Side-chain recognition between a minibinder and the methyltransferase RsmD

The target is RsmD, a bacterial enzyme that methylates guanine 966 of 16S rRNA.

Target sequence: MRVIGGKAKGRYLKVPKGHSLRPTASRVKEALFNILPHDLSGFRVLDLFAGTGNLSIEALSRGAYEAVLVEASDKAGRTIHKNLEALDLSRNVRVLIVPVLRAIRSLSRQGETFDLIFLDPPYEKGWVDRILMAVAHGGLLRKSGIVVAEHSMREKVAVTCAPLRLKDQRRYGTTLLSFFRYEAAGSPEGEGAKQNGANSCGDLSRVF

Starting design, a 75-residue minibinder: DITIYLQGYRFRISEDDDDDGDTVTLYIRAEHDGDTISRRFRVRRRSPRSRTLLALALRLARRLKRELRRLQRRR

Here is the predicted structure of the unmutated complex.
């Protein structure tokens, strides 16, 4: 797995020995970061099943200001740490080795909010809806922010997890990327009014 | 136990309840660049400044990071 863009472009991520990578992971990451703004300066990122740190490291390479990575496995946490250090990306990063719901509860009670939340749980274990509900109730997403869930096409995800709503879904083989944000009045213009000039960078309010 | 990585520093936090039940002792070990320090903090279980053990651990980890950094500069 390699960093696709930003200041660490072309660098490789370490993966724990014996760990198998999904064949589509690089394709899905490339597609995701072509949808997101190319420059993530000023973004606070939350990664709720960080694994090797793949998605958060990409965001940091593209200028994200801060990242919180949550991983329950100590082995995976050490791998994330090694990757961040090797890539010189550990400055404004917290890696929390705790169960995901504990992290969400703590971040919520401290009033922390994020522009971009990644949710890449183990497939087909019911995690997507559970965590999305916890994120929504915990108030972790900033008003203009987005939650990105990676899951199996065989998983049904709720269209609405109030106040969050599914805004878009992209398919890559058997994998889906589902995008959630607030329903509020700040929603992007509708499909029939997309002829506005593109936002230059760092602004998620018009992505959907 | 709780493990936290913060800005390249590694923290391992464990707790031990006091017998009175109102306080908890946290043992925090900080590690960076092969250097380590450990500190013991005795705190109230429901402090207004901390709403969860993880949040308390993060706050104390930041404090201990600064201490280890100062010790590293003296070398």
């Amino acid at each position: 797995m390699r960093v696709i863009g930003g200041k660490a472009k072309g660098r490789y991520l370490k993966v724990p020995k014996g760990h198998s990578l999904r064949p589509t992971a690089s394709r899905v990451k490339e597609a995701l970061f072509n949808i997101l703004p190319h420059d993530l300066s000023g973004f606070r990122v939350l990664d709720l099943f960080a694994g090797t740190g793949n998605l958060s490291i990409e965001a940091l390479s593209r200028g994200a200001y801060e990242a919180v990575l949550v991983e329950a496995s100590d082995k995976a946490g050490r791998t994330i740490h090694k990757n961040l250090e090797a890539l010189d990306l550990s400055r404004n990063v917290r890696v929390l080795i705790v169960p995901v719901l504990r992290a969400i509860r703590s971040l919520s009670r401290q009033g922390e909010t994020f522009d971009l939340i990644f949710l890449d749980p183990p497939y087909e274990k019911g995690w997507v809806d559970r965590i999305l509900m916890a994120v929504a109730h915990g108030g972790l997403l900033r008003k203009s922010g987005i939650v990105v869930a990676e899951h199996s096409m065989r998983e049904k995800v709720a269209v609405t997890c109030a106040p969050l709503r599914l805004k878009d879904q992209r398919r890559y083989g058997t994998t889906l990327l589902s995008f959630f944000r607030y329903e509020a009045a700040g929603s992007p213009e509708g499909e029939g009014a997309k002829q506005n000039g593109a936002n230059s960078c760092g602004d998620l309010s018009r992505v959907f | 136990d709780i493990t936290i990585y913060l800005q390249g520093y590694r923290f391992r936090i464990s707790e031990d309840d006091d017998d009175d039940g109102d306080t908890v002792t946290l043992y925090i070990r900080a590690e960076h660049d092969g250097d380590t320090i450990s500190r013991r903090f005795r705190v109230r279980r429901r402090s207004p400044r901390s709403r969860t053990l993880l949040a308390l651990a993060l706050r104390l980890a930041r404090r201990l990071k600064r201490e280890l950094r100062r010790l590293q500069r003296r070398r």

Every structure and binding outcome here comes from calculation, and none has been measured.

The binder lays its first strand along a target strand, with backbone hydrogen bonds from binder T3 to target I97 and from binder Y5 to target V95. The Y5 ring lies against target G77, R78, H81, V95 and I97, while binder I4 touches target L96 and binder Q7 touches target R91.

Nearby, binder loop residues R51 and T52 meet the target helix bearing S106 and R109. From the binder's helix, L54 rests on target V98 and S106, A55 on target Q110, and L58 on target R94 and L96. Binder R62 sits near the like charge of target R94. Mutations always refer to the binder, and each mutant is made from, and compared with, the best design so far.

1. L6→D in the first strand and L54→V in the helix give a poorer predicted binder. D6 lies against target R94, which the leucine only grazed, but forms no salt bridge. The shorter V54 keeps target S106 and exchanges V98 for R102, while binder Y5 slips off target G77 and R78. Lost nonpolar packing may contribute, though the mutations cannot be separated. Neither is kept.

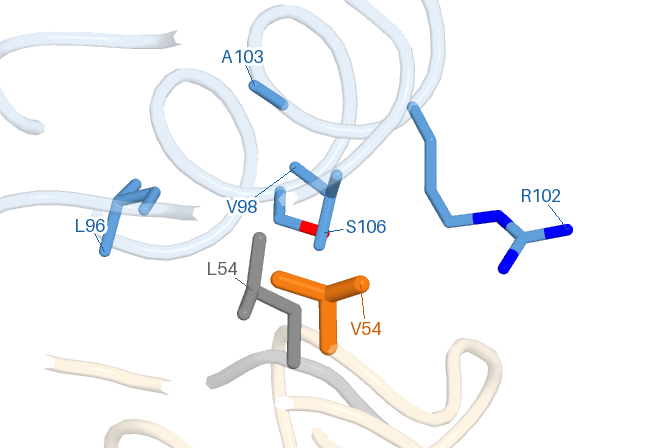
L54→V beside target V98, R102 and S106, with the old side chain gray, the new one orange and target residues blue, as in all close-ups. Each close-up shows one of several predicted models, with close polar atoms joined by dashes; a bond that most other predictions lack is treated as absent in the text.

2. Q7→N in a loop, Y9→F in the second strand and A55→D in the helix are favored by the calculation. N7 leaves target R91 and hydrogen-bonds to the backbone of target N92 and V93, extending the strand pairing. D55 trades the alanine's contact with target Q110 for a hydrogen bond to S106 and a salt bridge with R109. Position 9 has no lasting target contact with either ring, so the new polar bonds are the likelier cause. All three mutations carry forward.

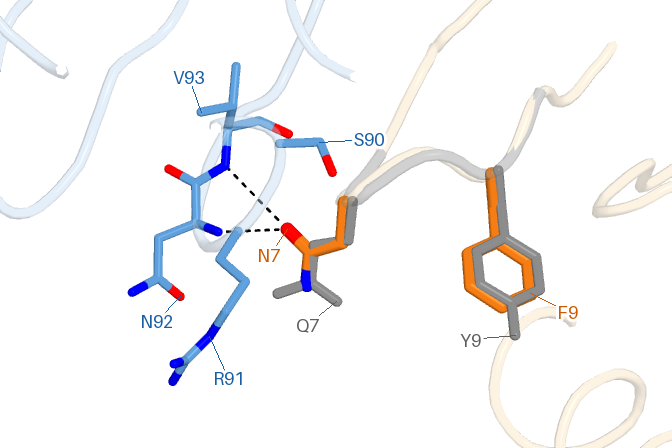
Q7→N and Y9→F, with target S90, R91, N92 and V93.

3. With Y5→L in the strand, R51→Y in the loop and D55→I in the helix, the predicted effect is strongly negative. No reliable placement of the binder emerges. Leucine lacks the broad ring that covered target H81, V95 and I97, and isoleucine cannot bond to target S106 or R109. These losses may outweigh any benefit of removing R51's positive charge from beside target R109.

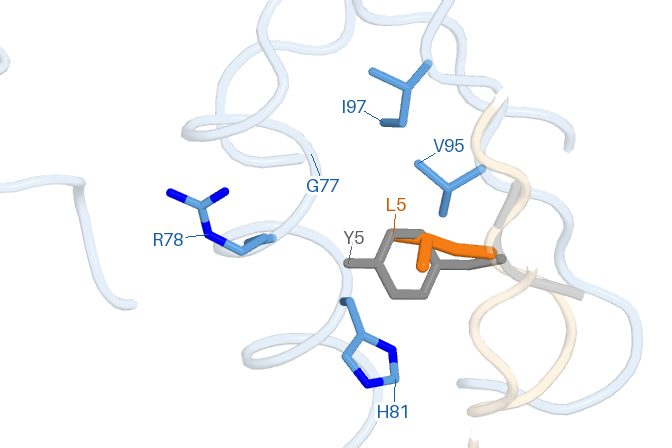
Y5→L, overlaid on the earlier design's pose, near target H81, V95 and I97.

4. The loop mutation N7→T and the helix mutation L54→F are heavily disfavored by the calculation, which leaves the binding geometry uncertain. Threonine lacks the amide that reached toward the backbone of target N92 and V93. Phenylalanine may be too bulky for the leucine's place among target V98, R102 and S106. Either could be responsible.

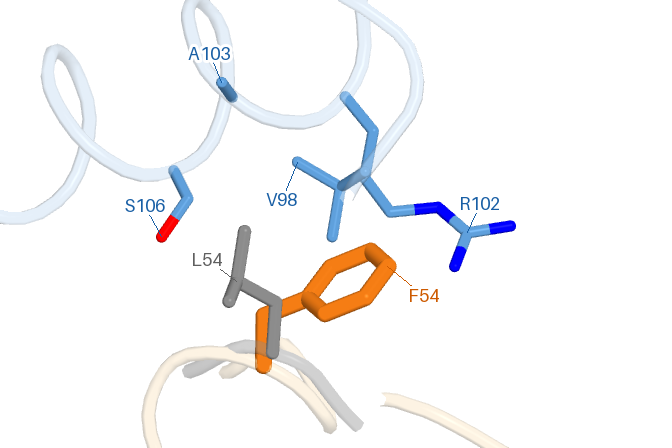
L54→F, laid onto the earlier design's pose, beside target V98, R102, A103 and S106.

5. I4→V in the strand with D55→R in the helix makes a much poorer predicted binder. The model finds no convincing complex. Valine offers less surface to target L96, and arginine puts a positive charge where aspartate paired with target R109. Repulsion is a plausible explanation, although this mutant does not isolate it.

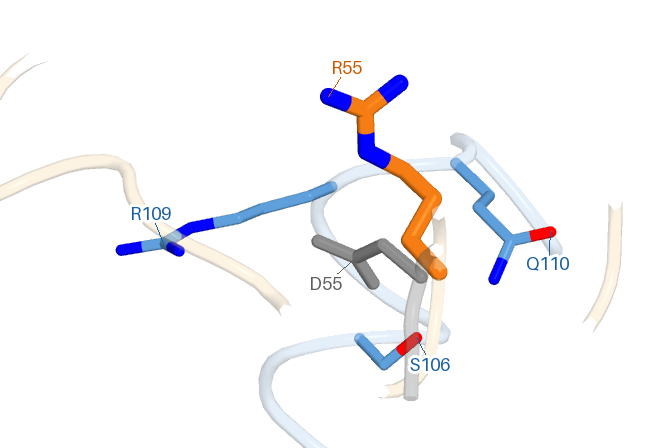
D55→R near target S106, R109 and Q110.

6. L71→R, late in the helix, leaves predicted binding essentially unchanged. Neither side chain makes a steady contact with the target, which may be why so large a chemical change matters so little. L71 stays.

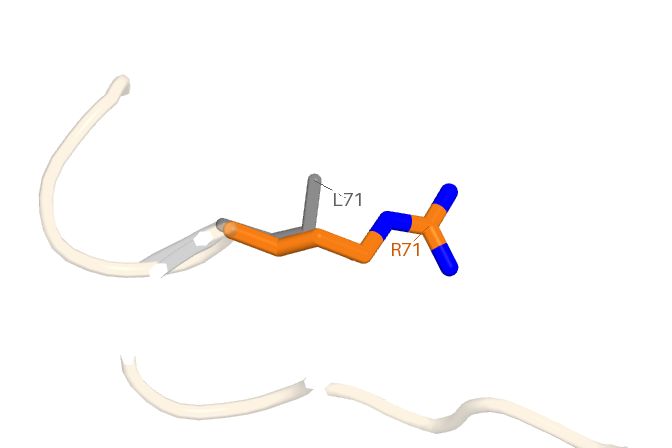
L71→R, with no target residue near enough to draw.

7. For L6→A in the first strand, the predicted effect is positive. The leucine lay against target R94, whereas alanine only brushes V93 and R94. Elsewhere, binder Y5 regains target R78, binder R49 hydrogen-bonds to the backbone of target R109, and binder R62 is no longer close to target R94. Binder I2 loses target V98, and N7 loses a hydrogen bond to target V93. The smaller side chain may let the binder settle more comfortably, and A6 is kept.

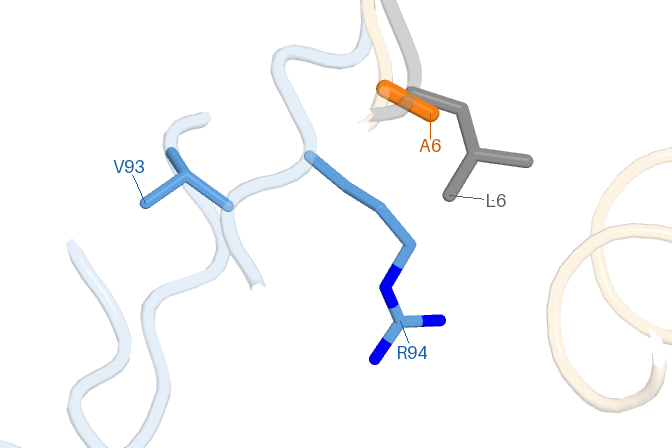
L6→A beside target V93 and R94.

8. T3→D in the strand, with L54→N and R62→H in the helix, is strongly disfavored by the calculation. The binder has no dependable position. Threonine packed against target I97 and leucine against target V98, R102 and S106, and the more polar replacements probably suit the nonpolar parts of these sites poorly. R62 only skimmed target Q110, so its contacts say little about the result.

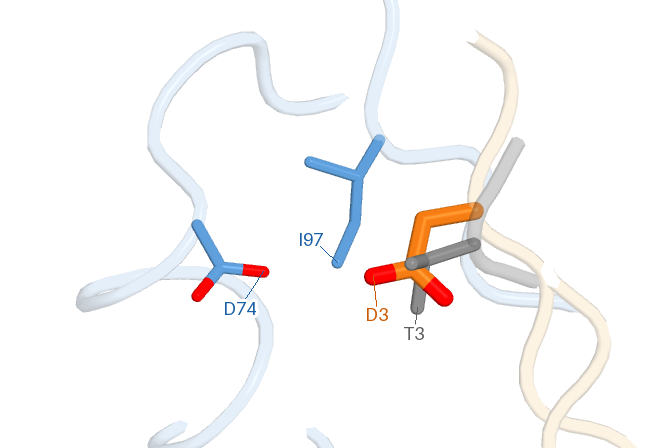
T3→D with target D74 and I97.

9. T52→D in the loop, with L58→Q and L60→Y in the helix, yields a better predicted binder. The threonine had only glancing contacts, but D52 forms salt bridges with target R102 and R109. Q58 gives up the leucine's packing on target S106, L107 and Q110, keeps L96, and hydrogen-bonds to R94 and S106. Position 60 stays off the interface. Binder R49 loses its hydrogen bonds to the target, while R51 no longer sits near target R109. Better matching of charge and polarity probably explains the gain, and all three mutations are retained.

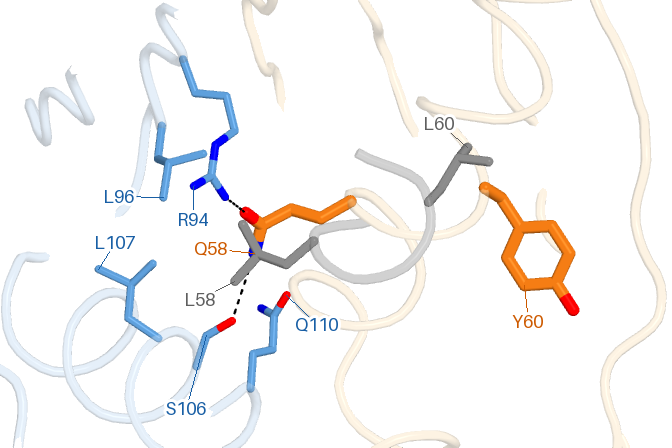
L58→Q and L60→Y, with target R94, L96, S106, L107 and Q110.

10. Combining Y5→K in the strand, D52→N in the loop and Q58→N in the helix has a large negative predicted effect. No trustworthy arrangement is found. Lysine replaces the ring with a positive charge near target R78, N52 lacks the charge that paired with target R102 and R109, and N58 may be too short to reach target R94 and S106. Their separate costs are unknown.

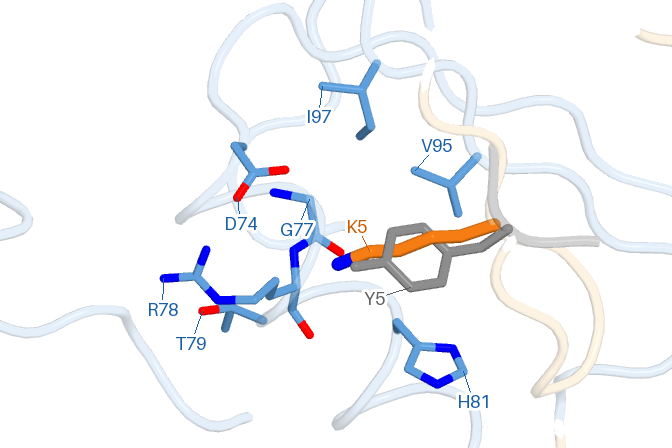
Y5→K, superposed on the earlier design's pose, near target R78, H81, V95 and I97.

11. The calculation is about neutral toward D33→N, in a loop. Neither residue holds a contact with the target. Unlike D52, this aspartate has no partner there to lose, and it remains in place.

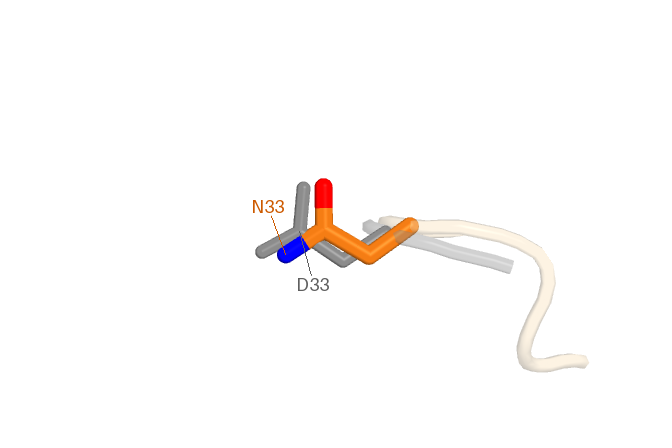
D33→N, with no target residue within drawing distance.

12. Y5→R, in the first strand, gives a far poorer predicted binder, with no well-defined complex. Here the loss belongs to one position. Tyrosine spread across target R78, H81, V95 and I97. Arginine is also large, but it is flexible and charged, which suggests that the site needs the aromatic surface more than bulk alone.

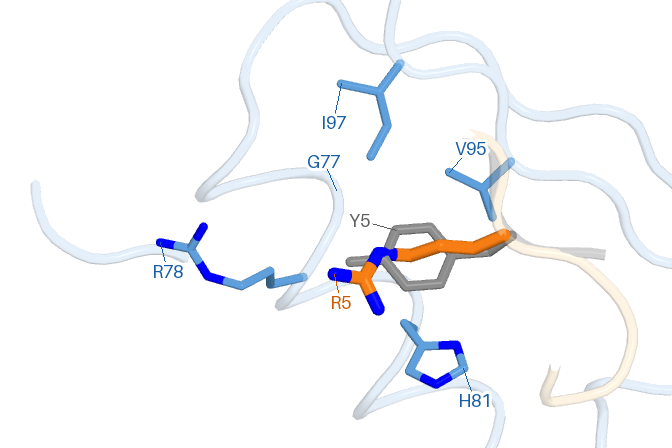
Y5→R among target G77, R78, H81, V95 and I97.

13. The calculation strongly disfavors I4→M and Y5→M in the strand together with D55→S in the helix. The binder's placement is unresolved. Flexible methionines replace the isoleucine on target L96 and the ring on target H81, V95 and I97. Serine might still hydrogen-bond to target S106, but it cannot form a salt bridge with R109. Both contact regions may be weakened at once.

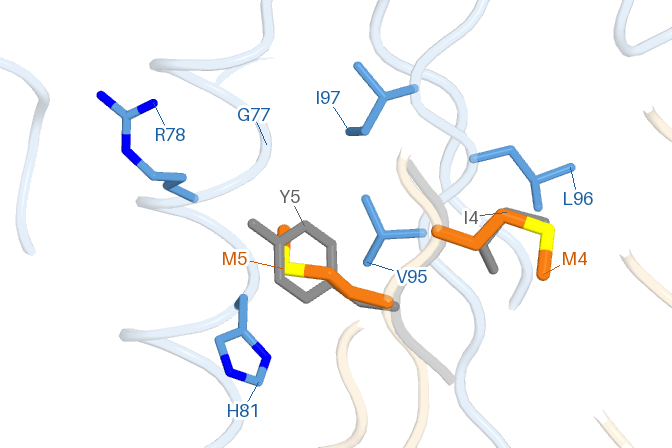
Y5→M and I4→M, overlaid on the earlier design's pose, with target H81, V95, L96 and I97.

14. When I2→M and Y5→L in the strand accompany L54→I in the helix, the predicted effect is sharply negative. No credible binding mode appears. I2 and L54 both touched target V98, and their replacements remain nonpolar, though different in shape. Loss of the Y5 ring is the leading suspect in view of mutant 12, but the other mutations may contribute.

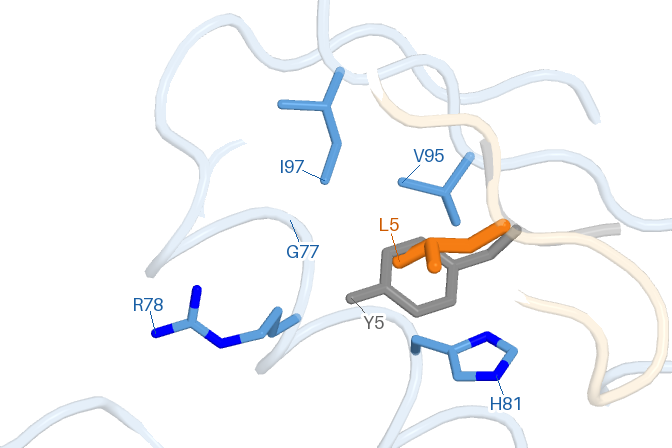
Y5→L beside target G77, R78, H81, V95 and I97.

15. L54→Q and D55→V, neighbors in the helix, make a much poorer predicted binder. Q54 touches target S106 but loses V98 and R102. V55 rests on target Q110, without the bonds to S106 and R109. The disturbance spreads, as binder D52 loses its salt bridge with target R102 and binder Q58 loses its packing on target L96 and its bond to S106. The surface seems to prefer the earlier order, nonpolar at 54 and acidic at 55.

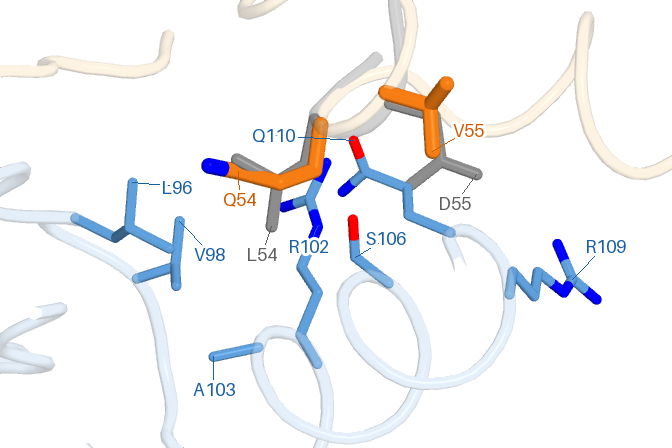
L54→Q and D55→V with target V98, R102, S106, R109 and Q110.

16. A6→L in the strand plus L54→K in the helix is strongly disfavored by the calculation, and the complex cannot be modelled with assurance. The first mutation undoes the gain of mutant 7 beside target R94. The second replaces the leucine on target V98 with a positive charge close to target R102, probably adding to the cost.

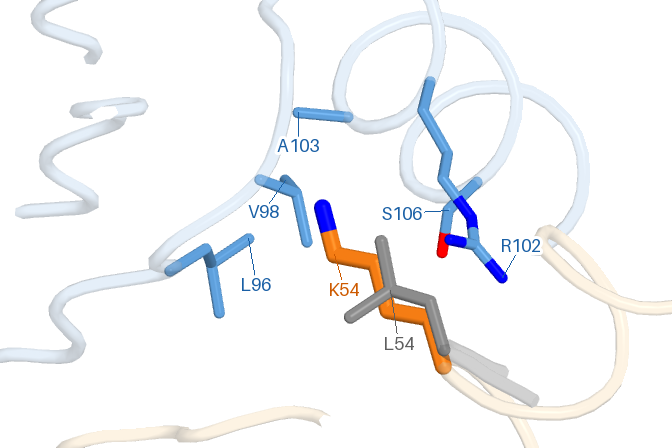
L54→K, laid onto the earlier design's pose, near target V98, R102 and S106.

17. I2→M in the strand and K65→M in the helix have a positive predicted effect. M2 touches target V98 as the isoleucine did, and position 65 has no steady target contact before or after. Binder L54 loses its packing on target R102, and D55 its packing on target S106. The contacts do not explain the improvement. Both methionines are kept.

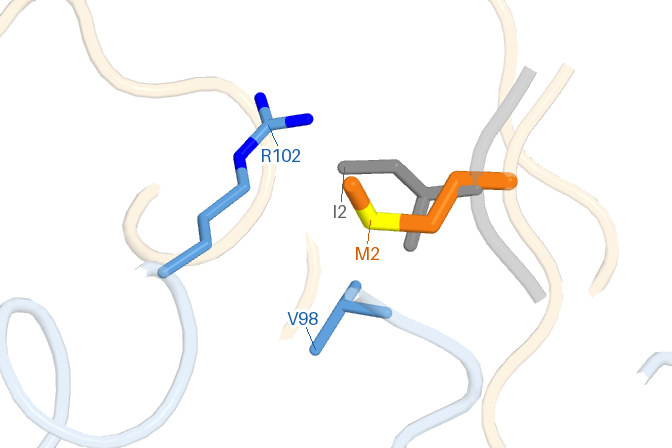
I2→M beside target V98 and R102.

18. I4→F in the strand and N7→Q in the loop produce a far poorer predicted binder. F4 still lies on target L96. Q7 retains the backbone pairing with target V93 but loses the hydrogen bond to N92, and binder D52 loses its salt bridge with target R109. The larger ring may shift the binder, or the longer amide may overshoot its partner.

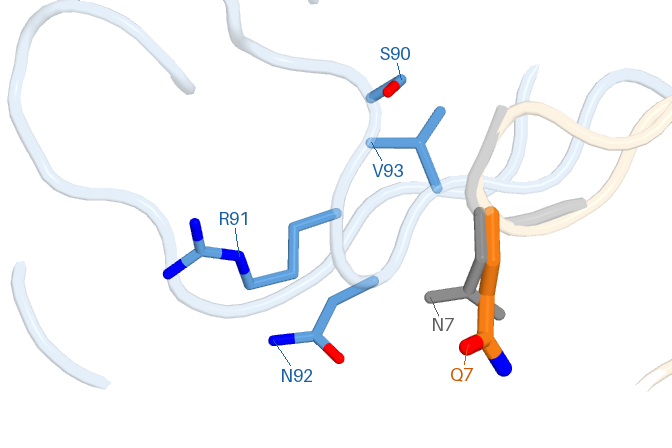
N7→Q with target S90, R91, N92 and V93.

The best design overall is mutant 17, a far better predicted binder than the start, with a confidently modelled interface. It carries I2→M, L6→A, Q7→N, Y9→F, T52→D, A55→D, L58→Q, L60→Y and K65→M.

Final sequence: DMTIYANGFRFRISEDDDDDGDTVTLYIRAEHDGDTISRRFRVRRRSPRSRDLLDLAQRYARRLMRELRRLQRRR

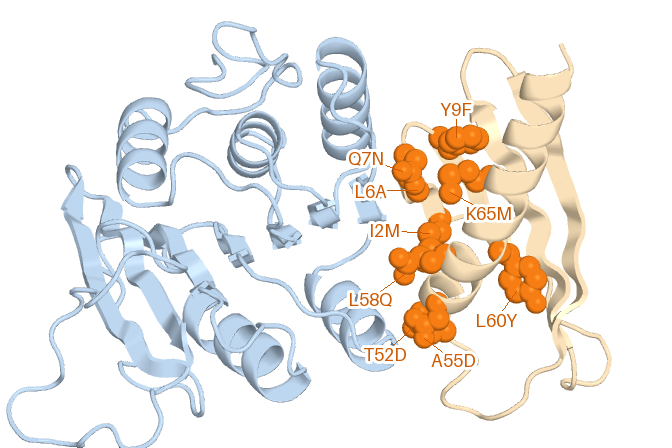
The final complex, with the target pale blue, the binder pale orange and side chains that differ from the start as orange spheres.

Against this target, the predictions favor a binder strand paired with target V93, V95 and I97. Along it they favor methionine at 2 against target V98, threonine at 3 on I97, isoleucine at 4 on L96, and tyrosine at 5 across H81, V95 and I97. A small alanine suits position 6, and the short amide of N7 suits the backbone of target N92.

On the helical side, they favor aspartates at binder positions 52 and 55 facing target R102 and R109, leucine at 54 against target V98 and S106, and glutamine at 58 bonding to target R94 and S106. Of these preferences, only Y5 and A6 are supported by single mutations, and the rest are inferred from combinations and contacts.

The predictions argue against losing the ring at 5, restoring leucine at 6, changing the size or polarity of L54, removing the acidic side chains at 52 and 55, and placing positive charge against the target's arginines.